Editing an antibody Fv against ribosomal protein bS18

The target is bacterial small ribosomal subunit protein bS18: MANYYRKRVSPIKPGDPIDYKDVELLKKYITERGKIMPRRITGLTSKQQRDLTKSIKRARLVALLPYVNKES

The starting binder is an antibody Fv: VH: EVQLVQSGAEVKKPGASVKVSCKASGYTFTDYSMHWVRQAPGQGLEWIGGIDPGEGITYYRRKFQGRVTMTADTSTSTVYMELSSLRSEDTAVYYCARIDPEDDGTYQPFAYWGQGTLVTVSS VL: DVQVTQSPSSLSASVGDRVTITCRSSQSLLDIFGRNMLSWYLHKPGKAPQLLIYDASNRASGVPDRFSGSGSGTDFTLTISSLQPEDFATYYCLQSSSGTYTFGQGTKVEIK

The two are predicted to dock like this:
């Protein structure tokens, strides 16, 4: 079976820390509305995805990243 | 209506701990981060740290790292701040404050405040 | 760490005066999303602080028209166009761009 999966353009290396202050990196993993991209889209390991999610939420807590826009 | 109601004044001795509560109402508790800011007598406002109550993710200003713990109880919509190893310079009014990211998609830090809790540390 | 410095530390003014308070940041508060991460607060003894201005120039809900904010980058100004008796208070700027929240030292506005 042919390999249909491609690596993301800027993958996080295994073992590299995900720094909540690295807004340029974190920005690549949120949508236009500010939602955290699911693991299926990011291609990260389960540990990387948890670390990414924690870093994004910590960045939001200290105003480095926007929250999700909520419209009614 | 958004309301943040804090626990009452505390008098403590040096070396003790204090736990201040902030009960939120009028909004979805887990959608907004909660922060703590204090003012010592004759001093300005000082941010202590914050908590994402949905995930329990915290951030403490370095000055308070190791002495402060913030927790959230989603069943009561209440955030707690515990400050340990109290010193006389910890005498202050402690406020909880909420960030409001939602009016037009913009970010409003500390848009809503609790009434404040006086903590007095004296021998 | 980003430092913010207010000036003046205190001032005396009469009802009806125009009052200007400045806040200078040690680095730009303009973030990569185009936000000027500076807010202004009013604080009276015995009361909670009240948000006046966010994103440098946006007036918070319920804040009177006499309060306005301006500036970008490192230099920011709060202006009270016609001081009222209820406006004597201490005013604080807040930076929120650096992964921490830092208040200025405060400016006490006293009525003559």

The site includes helical target residues V23, K27, K57, R58, L61 and V62, with Y20 and the stretch from A63 to E71 in loops. Binder residues are marked heavy or light, and unmarked residues belong to the target. Numbering is sequential along each chain. Nothing here has been assayed: all structures and effects on binding are computed predictions. The baseline is the best design so far, initially the starting Fv.

1. Problem: Predict the direction in which heavy D31Q/light F33I shifts affinity. Solution: Downward; predicted affinity drops, and the baseline stays. Light F33 lies against V23, K27, L65 and P66, while heavy D31 only grazes K70. Isoleucine may cover that patch less well than a broad ring, but the candidate cannot be placed reliably.

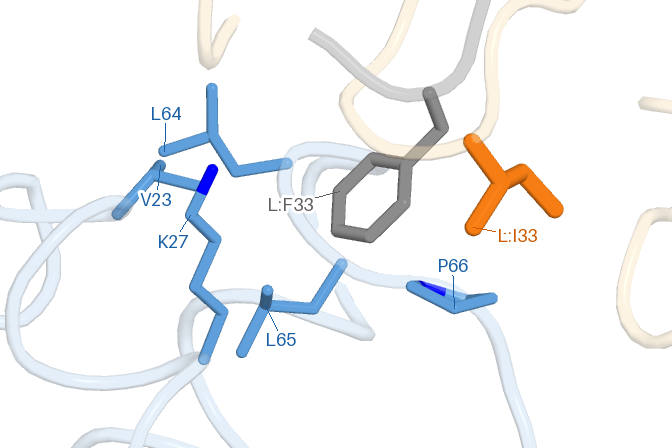
Light F33I beside V23, K27, L65 and P66, with the old side chain gray, the new one orange and target residues blue. Only one of the repeated predictions is pictured each time, with dashes for its possible hydrogen bonds; the discussion ignores those that don't recur across predictions.

2. Problem: Heavy P101E/light S96T would impair recognition. True? Solution: True, modelled recognition is impaired, and the edits are dropped. Heavy P101 in CDR-H3 rests on Y67, and light S96 skims V62 and A63. The new contacts are uncertain, though a carboxylate may be a poor neighbour for the tyrosine ring.

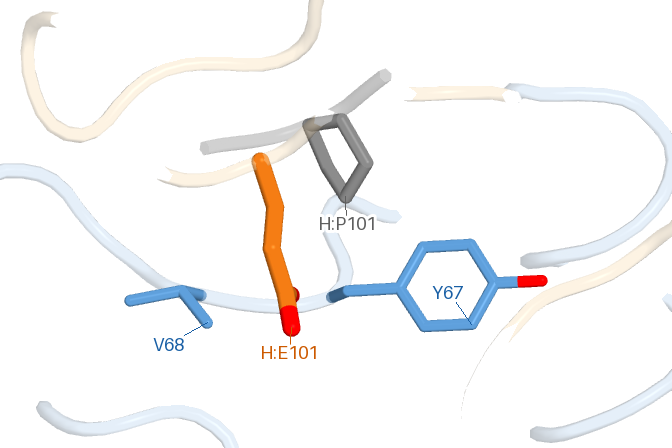
Heavy P101E beside Y67 and V68.

3. Problem: How does binding shift, if at all, with heavy S33R/light R35S/light M37V? Solution: It is predicted to shift far downward, so the baseline stands. Heavy S33 hydrogen-bonds to Y67, light R35 bonds to the A63 backbone, and light M37 brushes A63. No dependable pose emerges; arginine may crowd the first bond, and serine may be too short for the second.

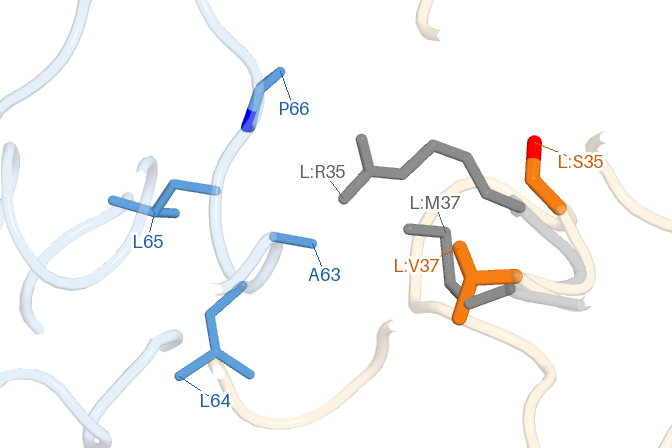
Light R35S/M37V near A63 to P66, overlaid on the baseline pose.

4. Problem: Does heavy S33E/I99T/G105A reduce the binder's hold on the target? Solution: Yes, the computed hold is greatly reduced, and nothing is kept. The serine bonded to Y67 becomes longer and charged, while heavy I99 and heavy G105 start with only marginal contact to L61 and N69, respectively. Without a trustworthy structure, the loss cannot be traced further.

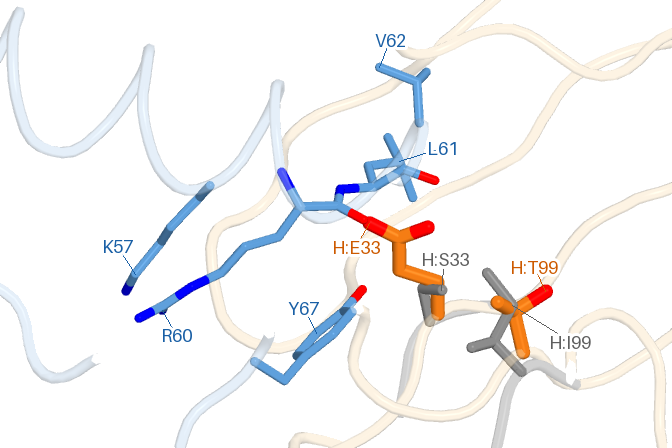
Heavy S33E/I99T near R60, L61 and Y67, overlaid on the baseline pose.

5. Problem: How does heavy E55Q/light I32K/light M37W change affinity? Solution: It lowers predicted affinity, leaving the baseline in place. Neutral glutamine cannot keep the salt bridge from heavy E55 to K57. Lysine puts charge where light I32 meets nonpolar V23, and tryptophan adds bulk near A63. Any of these could matter, but the candidate's placement is unresolved.

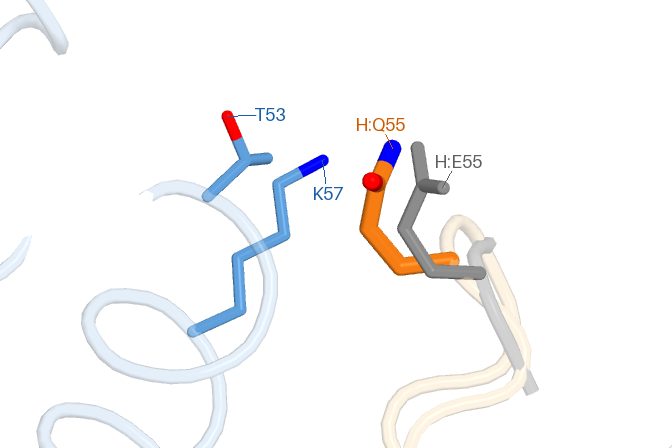
Heavy E55Q near T53 and K57, overlaid on the baseline pose.

6. Problem: Predict which way light F33Q/S97N moves affinity. Solution: Downward in the model, so both edits are discarded. Light S97 hardly meets L64, which makes the lost ring of light F33 the likelier cause. The new geometry is uncertain, but two losing candidates, one aliphatic here and one polar, suggest that the patch around L65 and P66 prefers an aromatic partner.

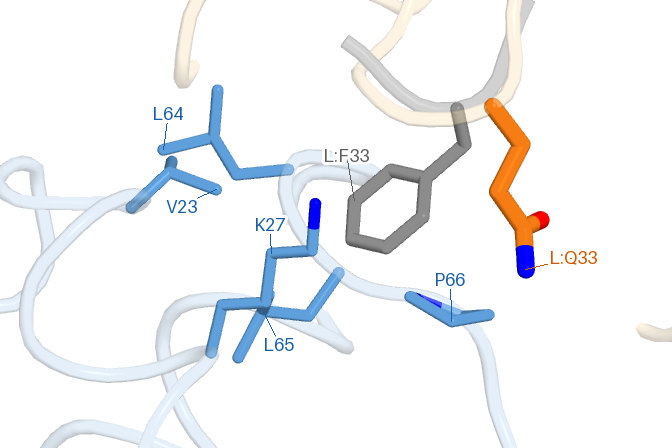
Light F33Q near V23, K27, L65 and P66, overlaid on the baseline pose.

7. Problem: Heavy D103P/light Y101W would impair recognition. True? Solution: Not true; predicted recognition improves, and this becomes the baseline. Light W101 in CDR-L3 still covers V62 and A63, but bonds to the backbone of V62 instead of L61. Heavy H35 takes up the L61 backbone, and heavy Y107 gains contact with P66 and a bond to the L65 backbone. Heavy position 103 has no steady contact before or after, so the indole is the more plausible contributor.

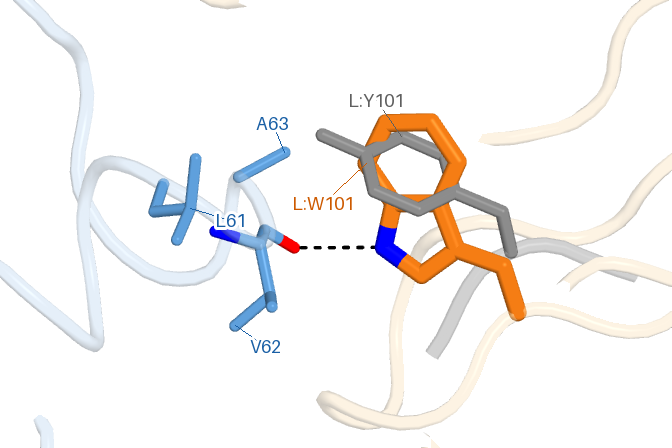
Light Y101W beside L61, V62 and A63.

8. Problem: Can you tell how binding shifts with heavy E55Y/heavy Y59F/light R35V? Solution: Modelled binding falls sharply, and the candidate is set aside. The edits remove, in order, the charge paired with K57, the hydroxyl bonded to Y20 and the side chain bonded to the A63 backbone. These polar losses may add up, though no reliable pose confirms it.

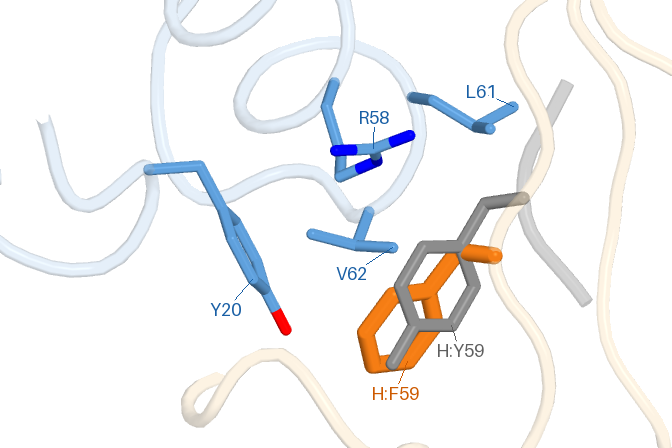
Heavy Y59F beside Y20, R58, L61 and V62.

9. Problem: Does heavy S33T/D52A/Y107Q loosen the binder's hold? Solution: Yes, the predicted hold is reduced, and the baseline stays. Heavy Q107 still touches A63 and Y67, but lacks the tyrosine's P66 contact and its bonds to the L65 and Y67 backbone. Heavy A52 loses a faint Y67 contact. Heavy D104 also nears the like-charged E71. These costs seem to outweigh heavy T33 settling against L61 and new bonds to R58 and K70.

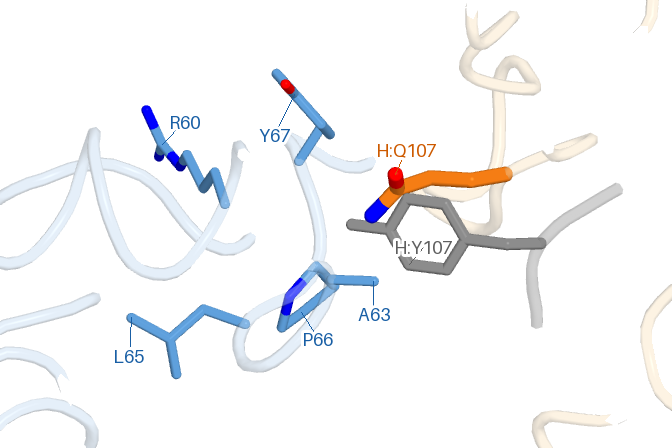
Heavy Y107Q beside A63, L65, P66 and Y67.

10. Problem: How does heavy T58V/light R35N/light S98Y change affinity? Solution: It lowers computed affinity greatly, so none is retained. Heavy T58 and light S98 are peripheral, whereas light R35 bonds to the A63 backbone and leans on P66. The new arrangement is unclear, but asparagine, like serine and valine earlier, may lack the necessary reach.

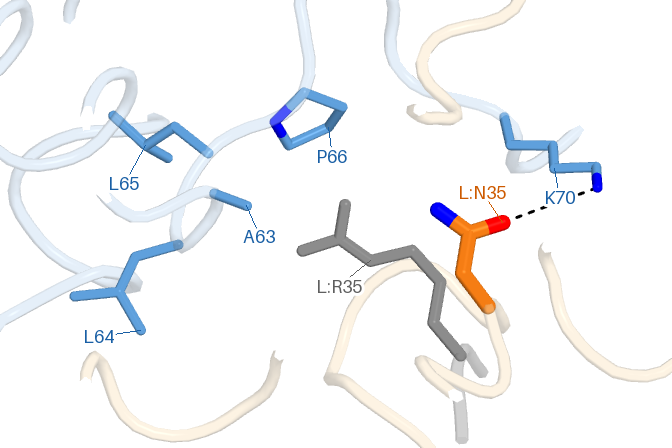
Light R35N near A63, L64, L65 and P66.

11. Problem: Predict the direction of the affinity change with heavy I57L/light I32Y/light W101Y. Solution: Downward; expected affinity drops, and the baseline stands. Heavy L57 trades R58 for K54, and light Y32 keeps V23 but loses E24 and K27. Light Y101 moves its backbone bond from V62 back to L61. A new salt bridge from heavy D31 to K70 and contact between heavy I99 and Y67 apparently fail to compensate.

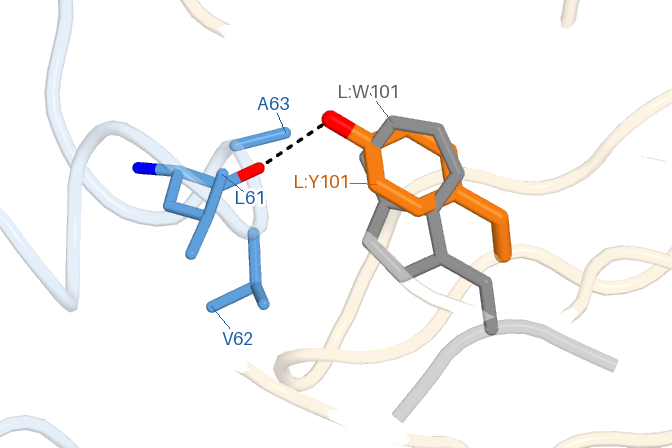
Light W101Y beside L61, V62 and A63.

12. Problem: Heavy P101Q/heavy Y107S/light M37R would impair recognition. True? Solution: Not true; modelled recognition improves, and all three enter the baseline. Light R37 takes over the A63 backbone bond from light R35, and heavy Q101 stays on Y67. Heavy S107 keeps only the A63 contact, but heavy G105 and heavy P103 now bond backbone to backbone with Y67 and K70, respectively. A small residue at heavy 107 may let CDR-H3 settle along the target loop.

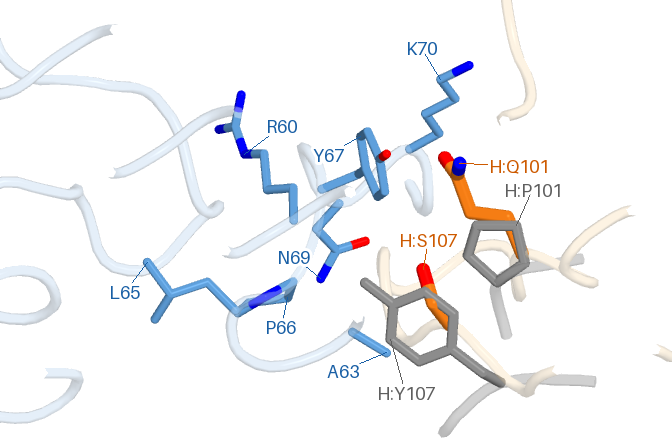
Heavy P101Q/Y107S near A63, P66, Y67 and K70.

13. Problem: How does binding shift, if at all, with heavy Q101E/light S96V/light W101Y? Solution: It shifts far downward in the prediction, and the edits are dropped. Heavy E101 still meets Y67 and light V96 remains marginal, while light Y101 bonds to L61 instead of V62. Heavy W47 loses V62, and both heavy S107 and light R37 lose their A63 interactions, suggesting a disturbed fit at the centre of the site.

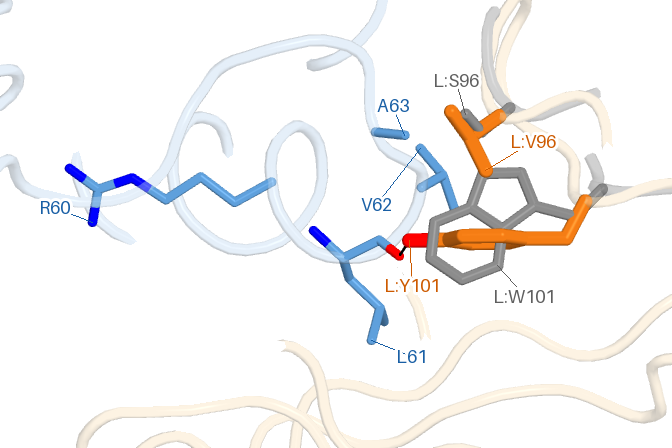
Light S96V/W101Y near R60 to A63, with the old binder overlaid on the new pose.

14. Problem: Does heavy S107F/light W101Y reduce how well the binder holds on? Solution: Yes, the modelled hold is much weaker, so the baseline remains. Heavy F107 keeps the A63 contact, but the CDR-H3 backbone bonds to Y67 and K70 disappear, perhaps because of its bulk. Light Y101 again switches from the V62 backbone to that of L61, and heavy H35 loses its own bond there.

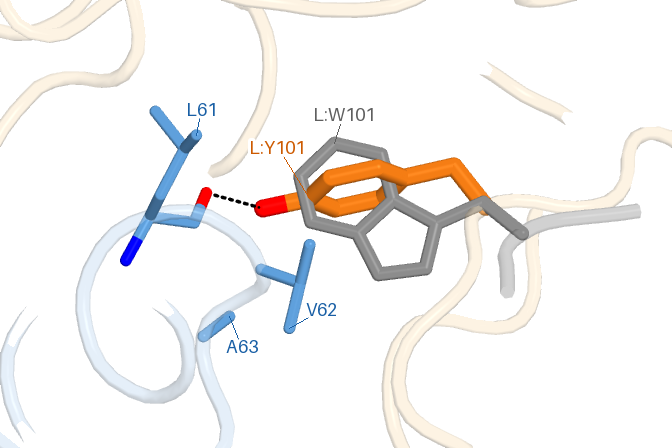
Light W101Y with L61, V62 and A63.

15. Problem: How does heavy D104E/heavy G105Q/light S97L change affinity? Solution: It lowers predicted affinity steeply, and nothing carries forward. Heavy E104 gains a bond to N69 and heavy D52 one to Y67, while light L97 only skims L64, as serine does. However, the backbone pairing with Y67 and K70 is lost. Glycine at heavy 105 may permit a loop shape that glutamine resists.

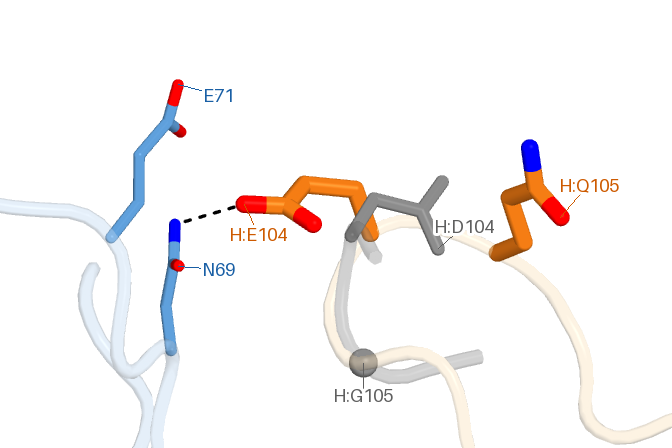
Heavy D104E/G105Q near N69 and E71, with the old binder overlaid on the new pose.

16. Problem: Predict which way heavy D31E/heavy T106I/light S96Y shifts affinity. Solution: Upward; computed affinity rises, giving a new baseline. Before and after, heavy 31 only grazes K70, heavy 106 grazes P66, and light 96 grazes V62 and A63. Heavy D52 gains a hydrogen bond to Y67, but the edited residues' own contacts do not explain the result.

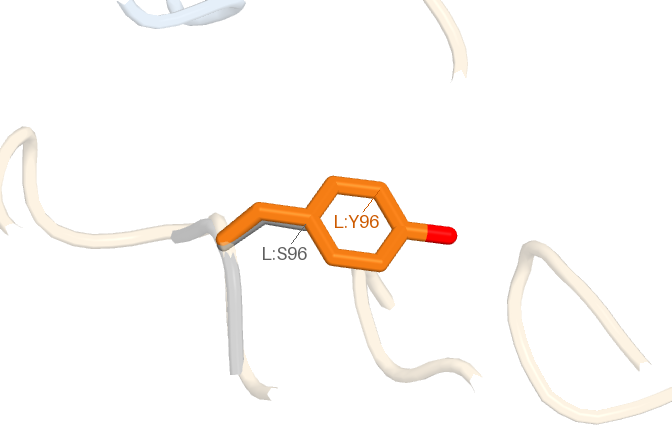
Light S96Y, with no target residue near enough to be drawn.

17. Problem: Heavy F29Y/heavy I106S/light S98Y would impair recognition. True? Solution: True, predicted recognition is impaired, and the baseline stays. Heavy 29 has no steady target contact either way, and light 98 remains at the fringe of K21 and L64. Heavy S106 gives up a slight touch on P66, and neighbouring heavy S107 leaves A63, possibly reflecting a less settled loop.

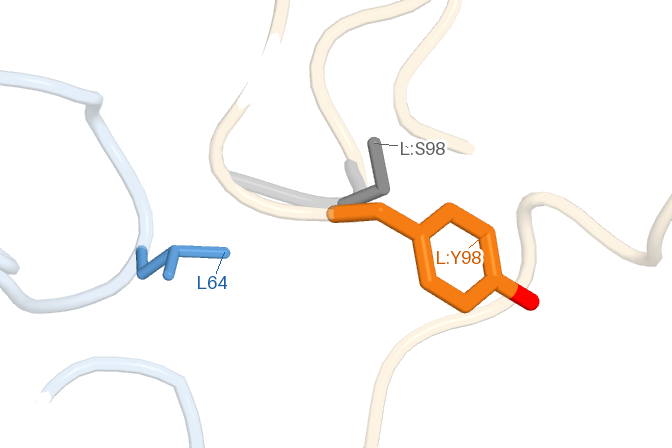
Light S98Y beside L64.

18. Problem: Can you tell how binding shifts with heavy P103L/Q108H? Solution: Modelled binding shifts upward, and both edits are kept. Heavy L103 retains the backbone bond to K70 but no longer rests on E71, and heavy 108 still lacks a steady contact. Heavy S107 moves from A63 to Y67, heavy D52 loses its Y67 bond, and light W101 leaves A63. These contacts offer no clear reason for the gain.

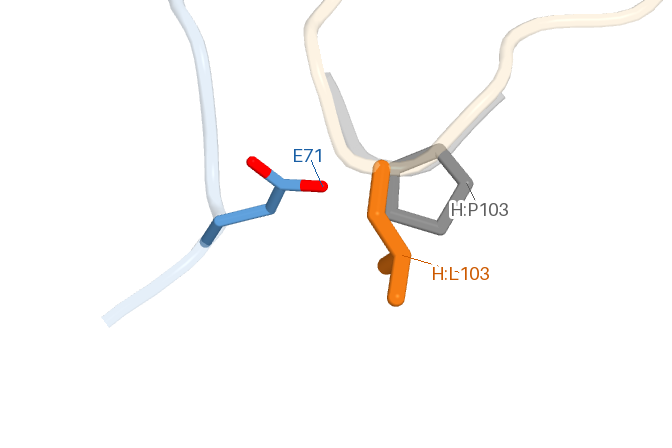
Heavy P103L beside E71.

Candidate 18 is the best overall and is predicted to bind far better than the start. It carries heavy D31E/P101Q/D103L/T106I/Y107S/Q108H and light M37R/S96Y/Y101W.

Its sequence is: VH: EVQLVQSGAEVKKPGASVKVSCKASGYTFTEYSMHWVRQAPGQGLEWIGGIDPGEGITYYRRKFQGRVTMTADTSTSTVYMELSSLRSEDTAVYYCARIDQELDGISHPFAYWGQGTLVTVSS VL: DVQVTQSPSSLSASVGDRVTITCRSSQSLLDIFGRNRLSWYLHKPGKAPQLLIYDASNRASGVPDRFSGSGSGTDFTLTISSLQPEDFATYYCLQYSSGTWTFGQGTKVEIK

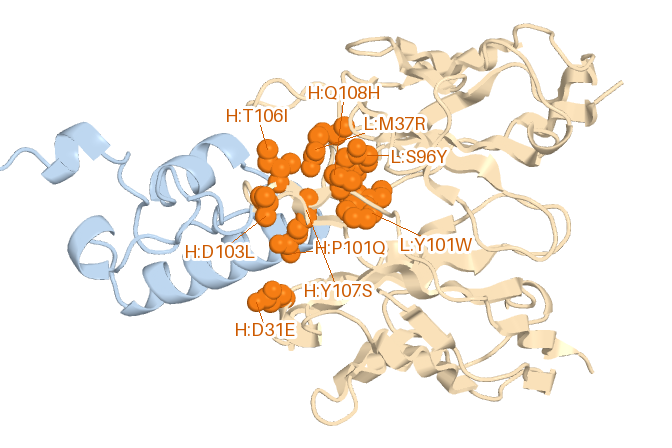
The final complex, with the target pale blue, the binder pale orange and side chains that differ from the start as orange spheres.

The predictions favor a binder that hydrogen-bonds to the target backbone between V62 and K70. Tryptophan at light 101 serves V62, and a long arginine, finally at light 37, serves A63. The CDR-H3 backbone pairs with Y67 and K70, apparently helped by glycine at heavy 105 and a small serine at heavy 107.

Around these bonds, the favored design has nonpolar light I32 against V23 and aromatic light F33 over K27, L65 and P66. Heavy H35 covers L61, heavy Y59 bonds to Y20 while lying on R58 and V62, and neutral heavy Q101 meets Y67. Acidic heavy E55 and heavy E31 pair with K57 and K70.

Since every candidate combines edits, each single preference is an inference. The predictions argue against returning light 101 to tyrosine, removing the ring at light 33, placing glutamate at heavy 101, enlarging heavy G105, neutralizing heavy E55, or shortening light R35 while it supplies the bond to A63.